# A nanobody against the helical face of a bacteriocin immunity protein

This site on a bacteriocin immunity protein from Lactiplantibacillus mixes two kinds of chemistry. Aromatic and aliphatic side chains offer a helical surface to bury, but acidic residues lie among them, and a carboxylate is costly to cover unless new partners replace the water it loses.

Target sequence: MDEEAEYFFQLIDQAYAENLENQPSGYKKCLLKAATDLCNGKSVIKVATDIYLTCQKDCIVPMGLPPKNRMLHGFIHDKLKSLSQKELRNLNIGHGLIATHFTFGPFL

Starting nanobody: QLQLVESGGGLVQAGGSLRLSCTASGRTSRMGWFRQGPGKEREFVALIMWSTRSLYYADSVKGRFTISRDNAKNTLYLQMNSLKSEDTAVYYCAASSGRGGSSELFDYWGKGTRVTVSS

The two are predicted to dock like this:
């Protein structure tokens, strides 16, 4: 979705502009790289994955995130969670039905 | 409707410098520079966001190129230092109104200015 890339870029830029002094020193660099990767045409999924994996490794402080950063990570979480469920549904085609709601099927 | 006029391209020896200019006829949400080298796809170089004042650079130019603007002249600049042969390209000024309905991050493009870096 090309409209999704515009929205995602705006989320990243707004998050980048917030005060991030209470976060690991590499976090702002991660956001900068994500924005530039989108400008070079890297897909929303790939960029969202890069942010998630890099920031997970750097142990960001979720309770210390300013509002725009919270919105960004909400978007990333929802985007990757949807993809993970789709992948796991495909893997489970031969195993029968798994009832899912908030507890997710991939761990059952 | 937004018009972008570039200038400052030319021939320069490796290690040299050039400054590109782009004047916009109206308000933008972001402005930046892209380039297209011989036989290559157009690639991102640098941009500035008006609202956040954030600056973004491609890894290939970071530390060598500096983007800036002059609000009084409504002009975007790209200072290019330590130029290399791989910087040879047509450089395009680009801008966006920030509308979410666009299929691209930049809606308006200049005609381009050629930069040639000789060995």
């Amino acid at each position: 979705m090309d409209e999704e890339a515009e929205y995602f870029f705006q989320l990243i830029d707004q998050a980048y502009a917030e005060n991030l002094e209470n976060q690991p020193s590499g976090y702002k660099k991660c956001l900068l790289k994500a924005a530039t990767d989108l400008c070079n045409g890297k897909s929303v999924i790939k960029v969202a994955t890069d942010i998630y994996l890099t920031c997970q490794k750097d142990c960001i402080v979720p309770m210390g995130l300013p509002p725009k950063n919270r919105m960004l990570h909400g978007f990333i979480h929802d985007k990757l969670k949807s993809l993970s469920q789709k992948e796991l549904r495909n893997l489970n085609i031969g195993h029968g039905l798994i009832a899912t709601h908030f507890t997710f099927g991939p761990f059952l | 409707q937004l018009q972008l006029v570039e200038s400052g391209g030319g021939l320069v020896q490796a290690g040299g410098s050039l400054r590109l200019s782009c004047t916009a006829s109206g308000r933008t949400s972001r402005m930046g520079w892209f380039r297209q080298g011989p036989g290559k796809e157009r690639e991102f170089v640098a941009l500035i966001m008006w609202s956040t004042r954030s600056l973004y650079y491609a890894d290939s130019v970071k530390g060598r190129f500096t983007i800036s603007r002059d609000n009084a002249k409504n002009t975007l600049y790209l200072q290019m230092n330590s130029l290399k042969s791989e910087d040879t390209a047509v450089y395009y000024c680009a801008a966006s109104s920030g509308r979410g309905g666009s299929s691209e991050l930049f809606d308006y493009w200049g005609k381009g200015t050629r930069v040639t870096v000789s060995s």

Every effect on binding described here comes from a computed assessment of computed structures, with nothing measured by experiment. Numbering runs sequentially along each chain and follows no antibody scheme. Each mutant is made from, and compared with, the best design so far, called the reference.

In the starting model, the binder's Thr52, Ser54 and Tyr56, in and beside CDR2, hydrogen-bond to target Asp13. Its Leu47, Met49 and Leu105 lie against target Phe9, its Arg30 forms a salt bridge with target Glu6, and its framework residue Phe44 covers target Thr36 and Cys39.

## The CDR2 edge and the CDR3 loop

With phenylalanine in place of Tyr56, the nanobody is predicted to bind much more weakly. The tyrosine hydrogen-bonds to target Asp13 and nestles against that residue, Tyr16, Leu32 and Ala35, whereas the mutant has no reliable placement on the target. Phenylalanine keeps the ring and lacks only the hydroxyl, which suggests that the bond to the carboxylate is important.

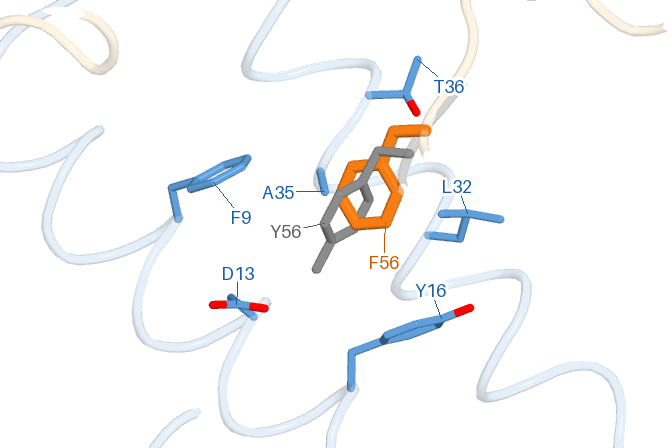
Phenylalanine (new, orange) in place of Tyr56 (old, gray), with target residues in blue, including Asp13, Tyr16 and Leu32. Each close-up shows one of several predicted models, with close polar atoms joined by dashes; the text goes by what most predictions agree on, which may be fewer bonds.

Proline in place of Gly98 and serine in place of Gly100, both in CDR3, are together predicted to be deleterious. Gly98 has no stable partner and Gly100 only grazes target Glu3, yet the mutant's pose is uncertain. Lost contacts explain little here; the loop may instead miss the backbone freedom that glycine allows.

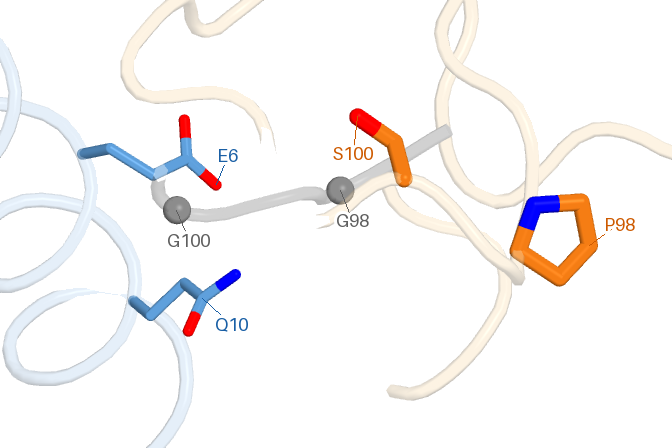
Proline and serine in place of Gly98 and Gly100, overlaid on the reference pose, with target Glu6 and Gln10.

Aspartate in place of Arg99, with threonine in place of Gly101, is predicted to be neutral. Neither new residue engages the target, and of the old pair only Gly101 brushes it, at Glu3. Binder Leu105 meanwhile shifts from target Glu6 to Ala5. Position 99 probably tolerates a reversed charge because it has no steady partner.

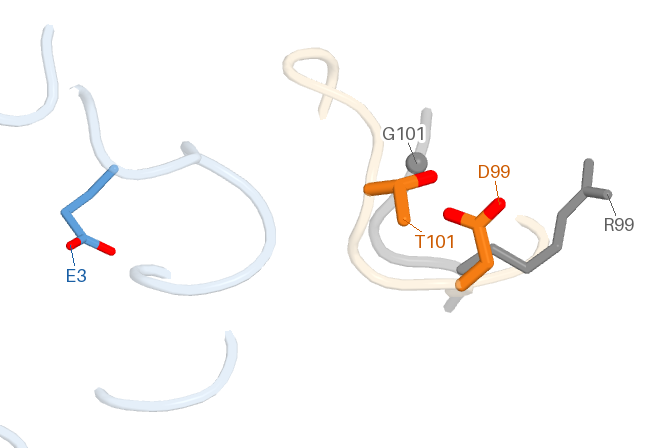
Aspartate and threonine in place of Arg99 and Gly101, with target Glu3.

Tryptophan in place of Leu105, late in CDR3, leaves the modelled interface about as good as before. The indole keeps leucine's contacts with target Glu6 and Phe9 but trades Cys39 for Met1. Binder Tyr56 gains contact with Phe9, while binder Phe44 loses a backbone hydrogen bond to target Asn40. Gains and losses appear to cancel, and leucine stays.

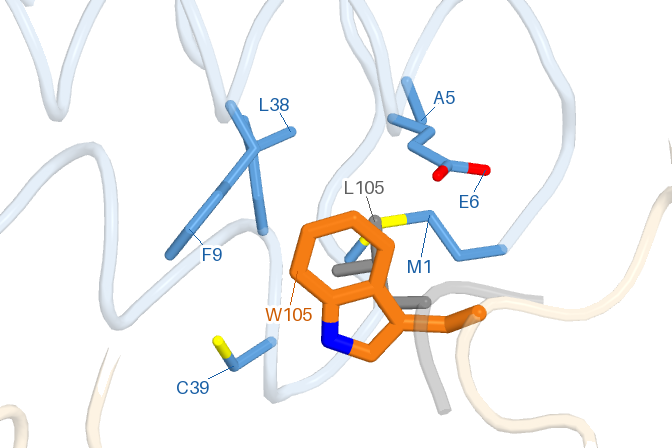
Tryptophan in place of Leu105, with target residues including Met1, Glu6, Phe9 and Cys39.

When phenylalanine in place of Met49 accompanies arginine in place of Tyr56, the modelled interface deteriorates sharply. Met49 spans target Phe9 and Asp13 in the reference, but the mutant cannot be placed with confidence. Arginine could in principle pair with Asp13, though it may fit poorly where the tyrosine ring lies, and a rigid phenylalanine may crowd its neighbours. Either change could be responsible.

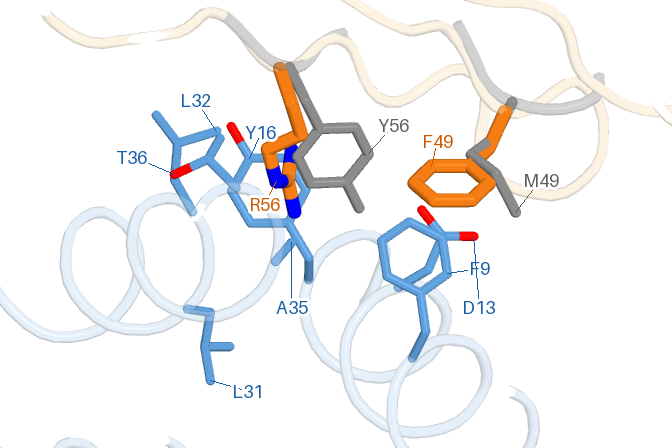
Phenylalanine and arginine in place of Met49 and Tyr56, overlaid on the reference pose, with target Phe9, Asp13 and Tyr16.

A mutant with aspartate in place of Glu104 and tyrosine in place of Leu105 is predicted to bind far more weakly. Glu104 has only a marginal contact with target Glu6, while Leu105 sits against Glu6, Phe9 and Cys39. No dependable pose emerges for their replacements. Since tryptophan is tolerated at 105, bulk alone is an unlikely cause; the new hydroxyl or the shorter acid may matter.

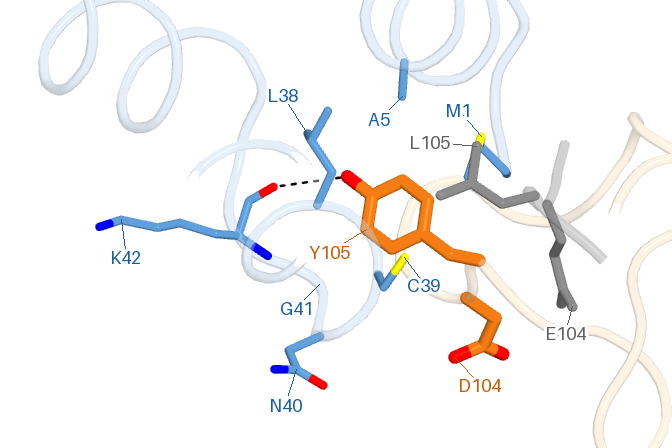
Aspartate and tyrosine in place of Glu104 and Leu105, with target Met1, Ala5, Leu38 and Cys39.

## Around the target's acidic N-terminal end

Lysine in place of Ser96, near the start of CDR3, is predicted to be strongly beneficial. Serine makes no lasting contact, whereas lysine reaches target Glu6 and lies against it. Other binder residues gain contacts too: Arg30 with target Phe9, Phe34 with Cys39, and Ser103 with Glu3. A long, positive side chain plausibly suits this acidic patch, although the model shows no salt bridge from the lysine. This mutant becomes the reference.

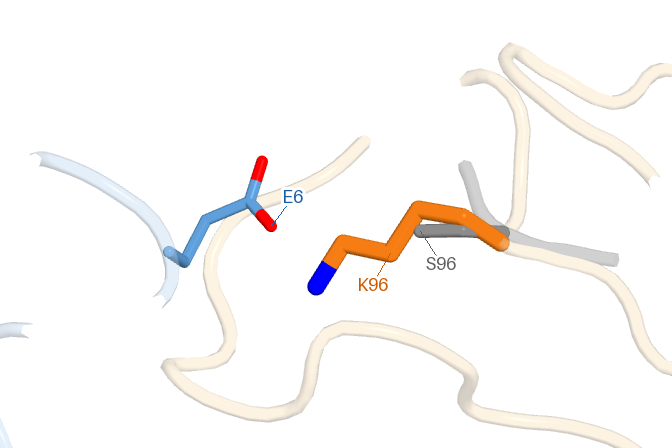
Lysine in place of Ser96, with target Glu6.

With methionine in place of Arg30, in CDR1, the modelled interface deteriorates greatly. Methionine still rests on target Phe9 but cannot form the salt bridge to Glu6. The binder's Ser54, Ser103 and Glu104 also lose their respective contacts with target Tyr16, Glu3 and Met1. The likely lesson is that nonpolar packing at 30 cannot stand in for arginine's charged tip.

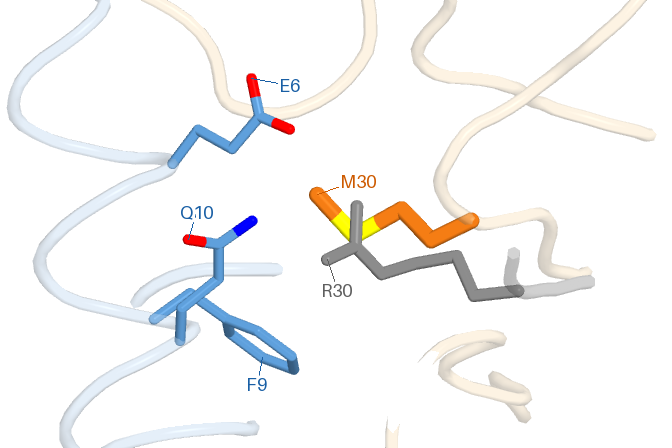
Methionine in place of Arg30, with target Glu6, Phe9 and Gln10.

Isoleucine in place of Glu104 is predicted to be strongly deleterious. In this reference the glutamate lies against target Met1; isoleucine gives that up and only skims Glu6. A branched, nonpolar side chain may be ill suited to such a charged rim.

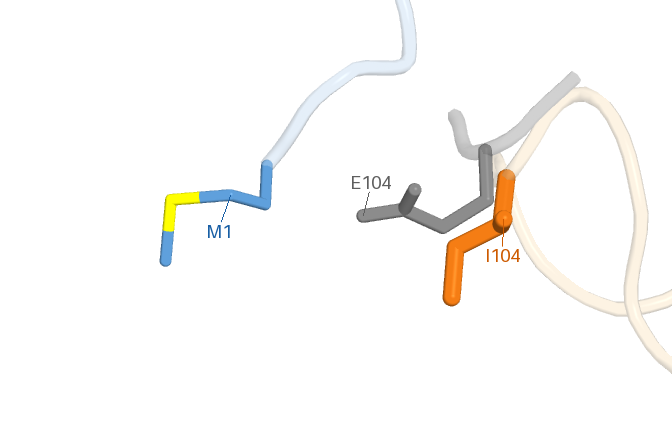
Isoleucine in place of Glu104, with target Met1.

Lysine in place of Glu104 leaves predicted binding essentially unchanged. It also gives up target Met1, making just faint contact with Asp2 and Glu6. Neither the Met1 contact nor the negative charge therefore seems essential, and the position may simply prefer a long, flexible, polar side chain. The reference keeps glutamate.

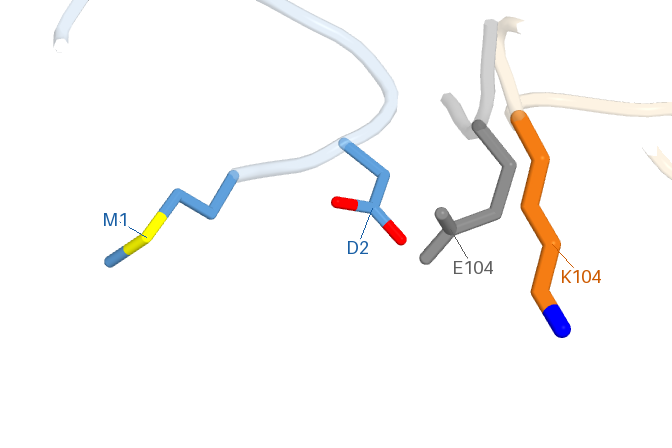
Lysine in place of Glu104, with target Met1 and Asp2.

Combining glutamine in place of Arg30 with isoleucine in place of Glu104 gives a mutant predicted to bind more weakly. Glutamine holds neither target Glu6 nor Phe9, and isoleucine again only skims Glu6. In the binder framework, Phe34 leaves target Cys39, and Phe44 loses Thr36 and its bond to Asn40. Binder Tyr56 gains Phe9 and Leu105 a backbone hydrogen bond to Glu6, but the contacts do not clearly explain why the penalty is smaller than for isoleucine alone.

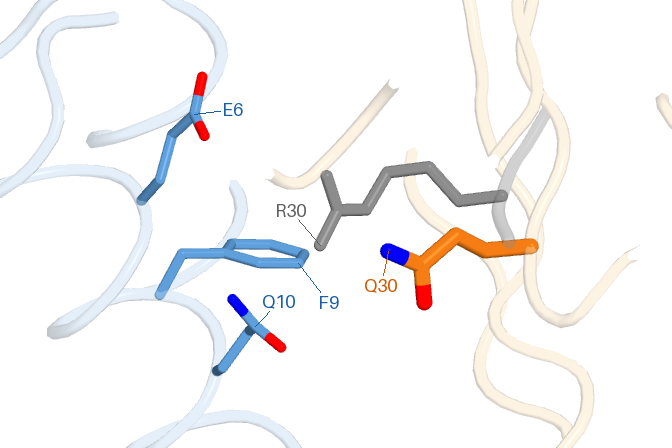
Glutamine in place of Arg30, with target Glu6, Phe9 and Gln10.

Serine in place of both Arg30 and Gly100 is predicted to be highly deleterious. Ser30 keeps none of arginine's contacts, and position 100 has no steady partner before or after. Binder Tyr56 and Leu105 make the same gains as in the preceding mutant, while Phe34, Tyr56 and Ser103 lose target Cys39, Tyr16 and Glu3, respectively. The missing salt bridge is a plausible cause, though Ser100 may contribute.

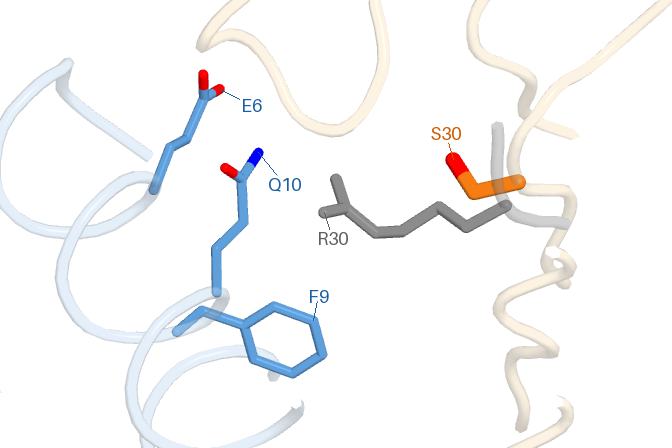
Serine in place of Arg30, with target Glu6, Phe9 and Gln10.

## The loops along the helix from Glu6 to Tyr16

With glutamate in place of Ser51 and asparagine in place of Ser54, both in CDR2, the modelled interface improves. Asparagine retains serine's hydrogen bond to target Asp13 and its contact with Tyr16, and adds a bond to the Asp13 backbone. Position 51 has no steady contact in either form. The longer reach of the amide is thus an attractive explanation, but neither change is tested alone. Both join Lys96 in the new reference.

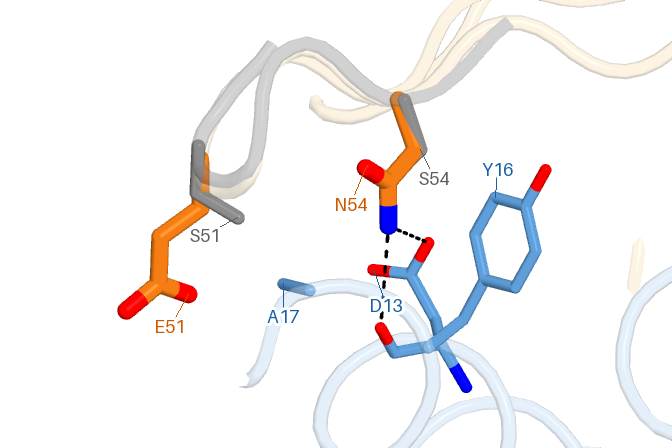
Glutamate and asparagine in place of Ser51 and Ser54, with target Asp13, Tyr16 and Ala17.

Arginine in place of Ser29, together with proline in place of Gly98, is predicted to be neutral. Unlike serine, the arginine forms a salt bridge with target Glu6, while position 98 remains without a partner. Binder Tyr56 gains target Thr36, and binder Phe34 loses Cys39. With Arg30 and Lys96 already beside Glu6, another positive charge may add little, or proline may offset its benefit. Neither change is kept.

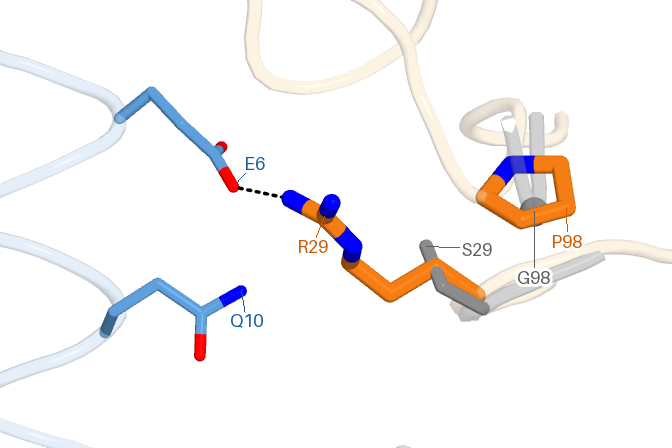
Arginine and proline in place of Ser29 and Gly98, with target Glu6 and Gln10.

A mutant carrying isoleucine in place of Met31 and lysine in place of Arg53 is predicted to bind about as tightly as the reference. Neither position holds the target before or after, and each keeps its nonpolar or positive character, which probably explains the tolerance. Binder Leu47 slips off target Phe9 at no evident net cost. The reference stands.

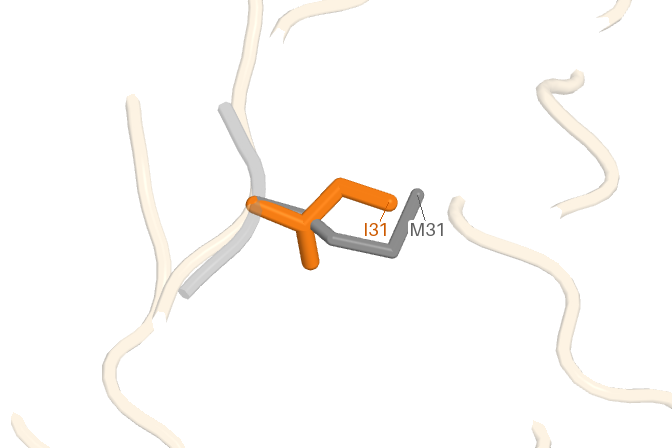
Isoleucine in place of Met31, with no target residue near enough to be drawn.

Lysine in place of Tyr56, with isoleucine in place of Phe106 in CDR3, makes the modelled interface deteriorate severely. Phe106 only brushes target Cys39, whereas Tyr56 joins Asp13 to the patch of Tyr16, Leu32 and Ala35. The mutant finds no convincing pose. Lysine offers the aspartate a charge but has no ring for that patch, which may be the difficulty, although Phe106 could also support its own loop.

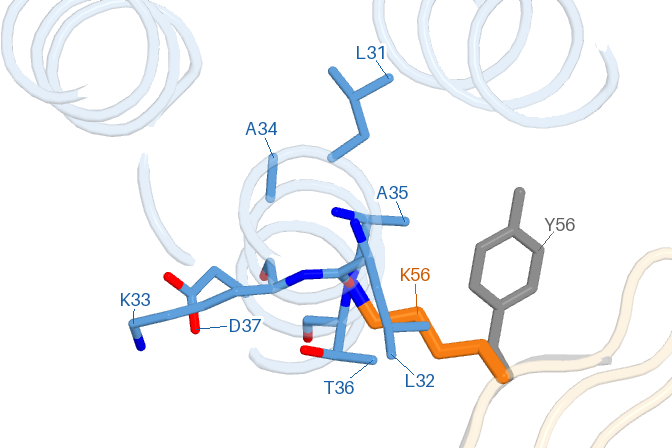
Lysine in place of Tyr56, overlaid on the reference pose, with target residues including Leu32, Ala35 and Thr36.

With asparagine in place of Tyr56 and proline in place of Phe106, the nanobody is predicted to bind much more weakly. Its placement is too uncertain to assign new contacts. Asparagine is probably too short to reproduce tyrosine's bond to target Asp13 and its packing, and proline may distort the base of CDR3. Their effects cannot be separated.

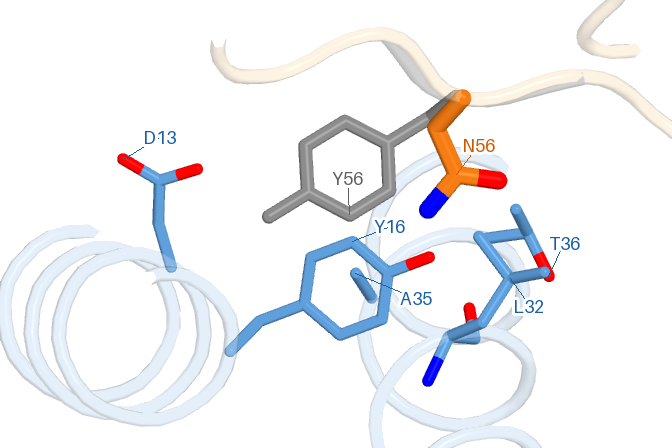
Asparagine in place of Tyr56, overlaid on the reference pose, with target Asp13, Tyr16, Leu32 and Ala35.

## The interface as a whole

The best design carries glutamate in place of Ser51, asparagine in place of Ser54 and lysine in place of Ser96. It is predicted to bind far more tightly than the starting nanobody, and its interface is modelled with confidence.

Final sequence: QLQLVESGGGLVQAGGSLRLSCTASGRTSRMGWFRQGPGKEREFVALIMWETRNLYYADSVKGRFTISRDNAKNTLYLQMNSLKSEDTAVYYCAAKSGRGGSSELFDYWGKGTRVTVSS

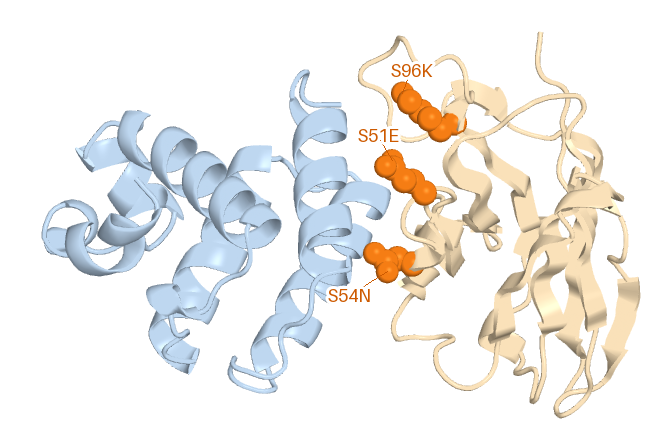
The final complex, with the target pale blue, the binder pale orange and the changed side chains Glu51, Asn54 and Lys96 as orange spheres.

The predictions favor a binder that meets the target's acids in different ways. Target Asp13 is served by neutral hydrogen-bond donors: Thr52, Asn54 (introduced alongside Glu51) and Tyr56, whose ring also covers target Tyr16, Leu32 and Ala35. Target Glu6 is served by long, positive side chains, with Arg30 forming the salt bridge and Lys96 packing alongside. Nonpolar binder residues at 34, 44, 47, 49 and 105 cover the surface formed by target Phe9, Thr36, Leu38 and Cys39.

The same predictions argue against replacing binder Tyr56, even with phenylalanine, against removing the charge at 30, and against isoleucine at 104, where a long polar residue fares better. Aspartate at 104 with tyrosine at 105 is disfavored as a pair, as is proline at 98 with serine at 100. A bigger side chain or an extra salt bridge does not guarantee a predicted gain, so each addition is best judged by what it does to the whole interface.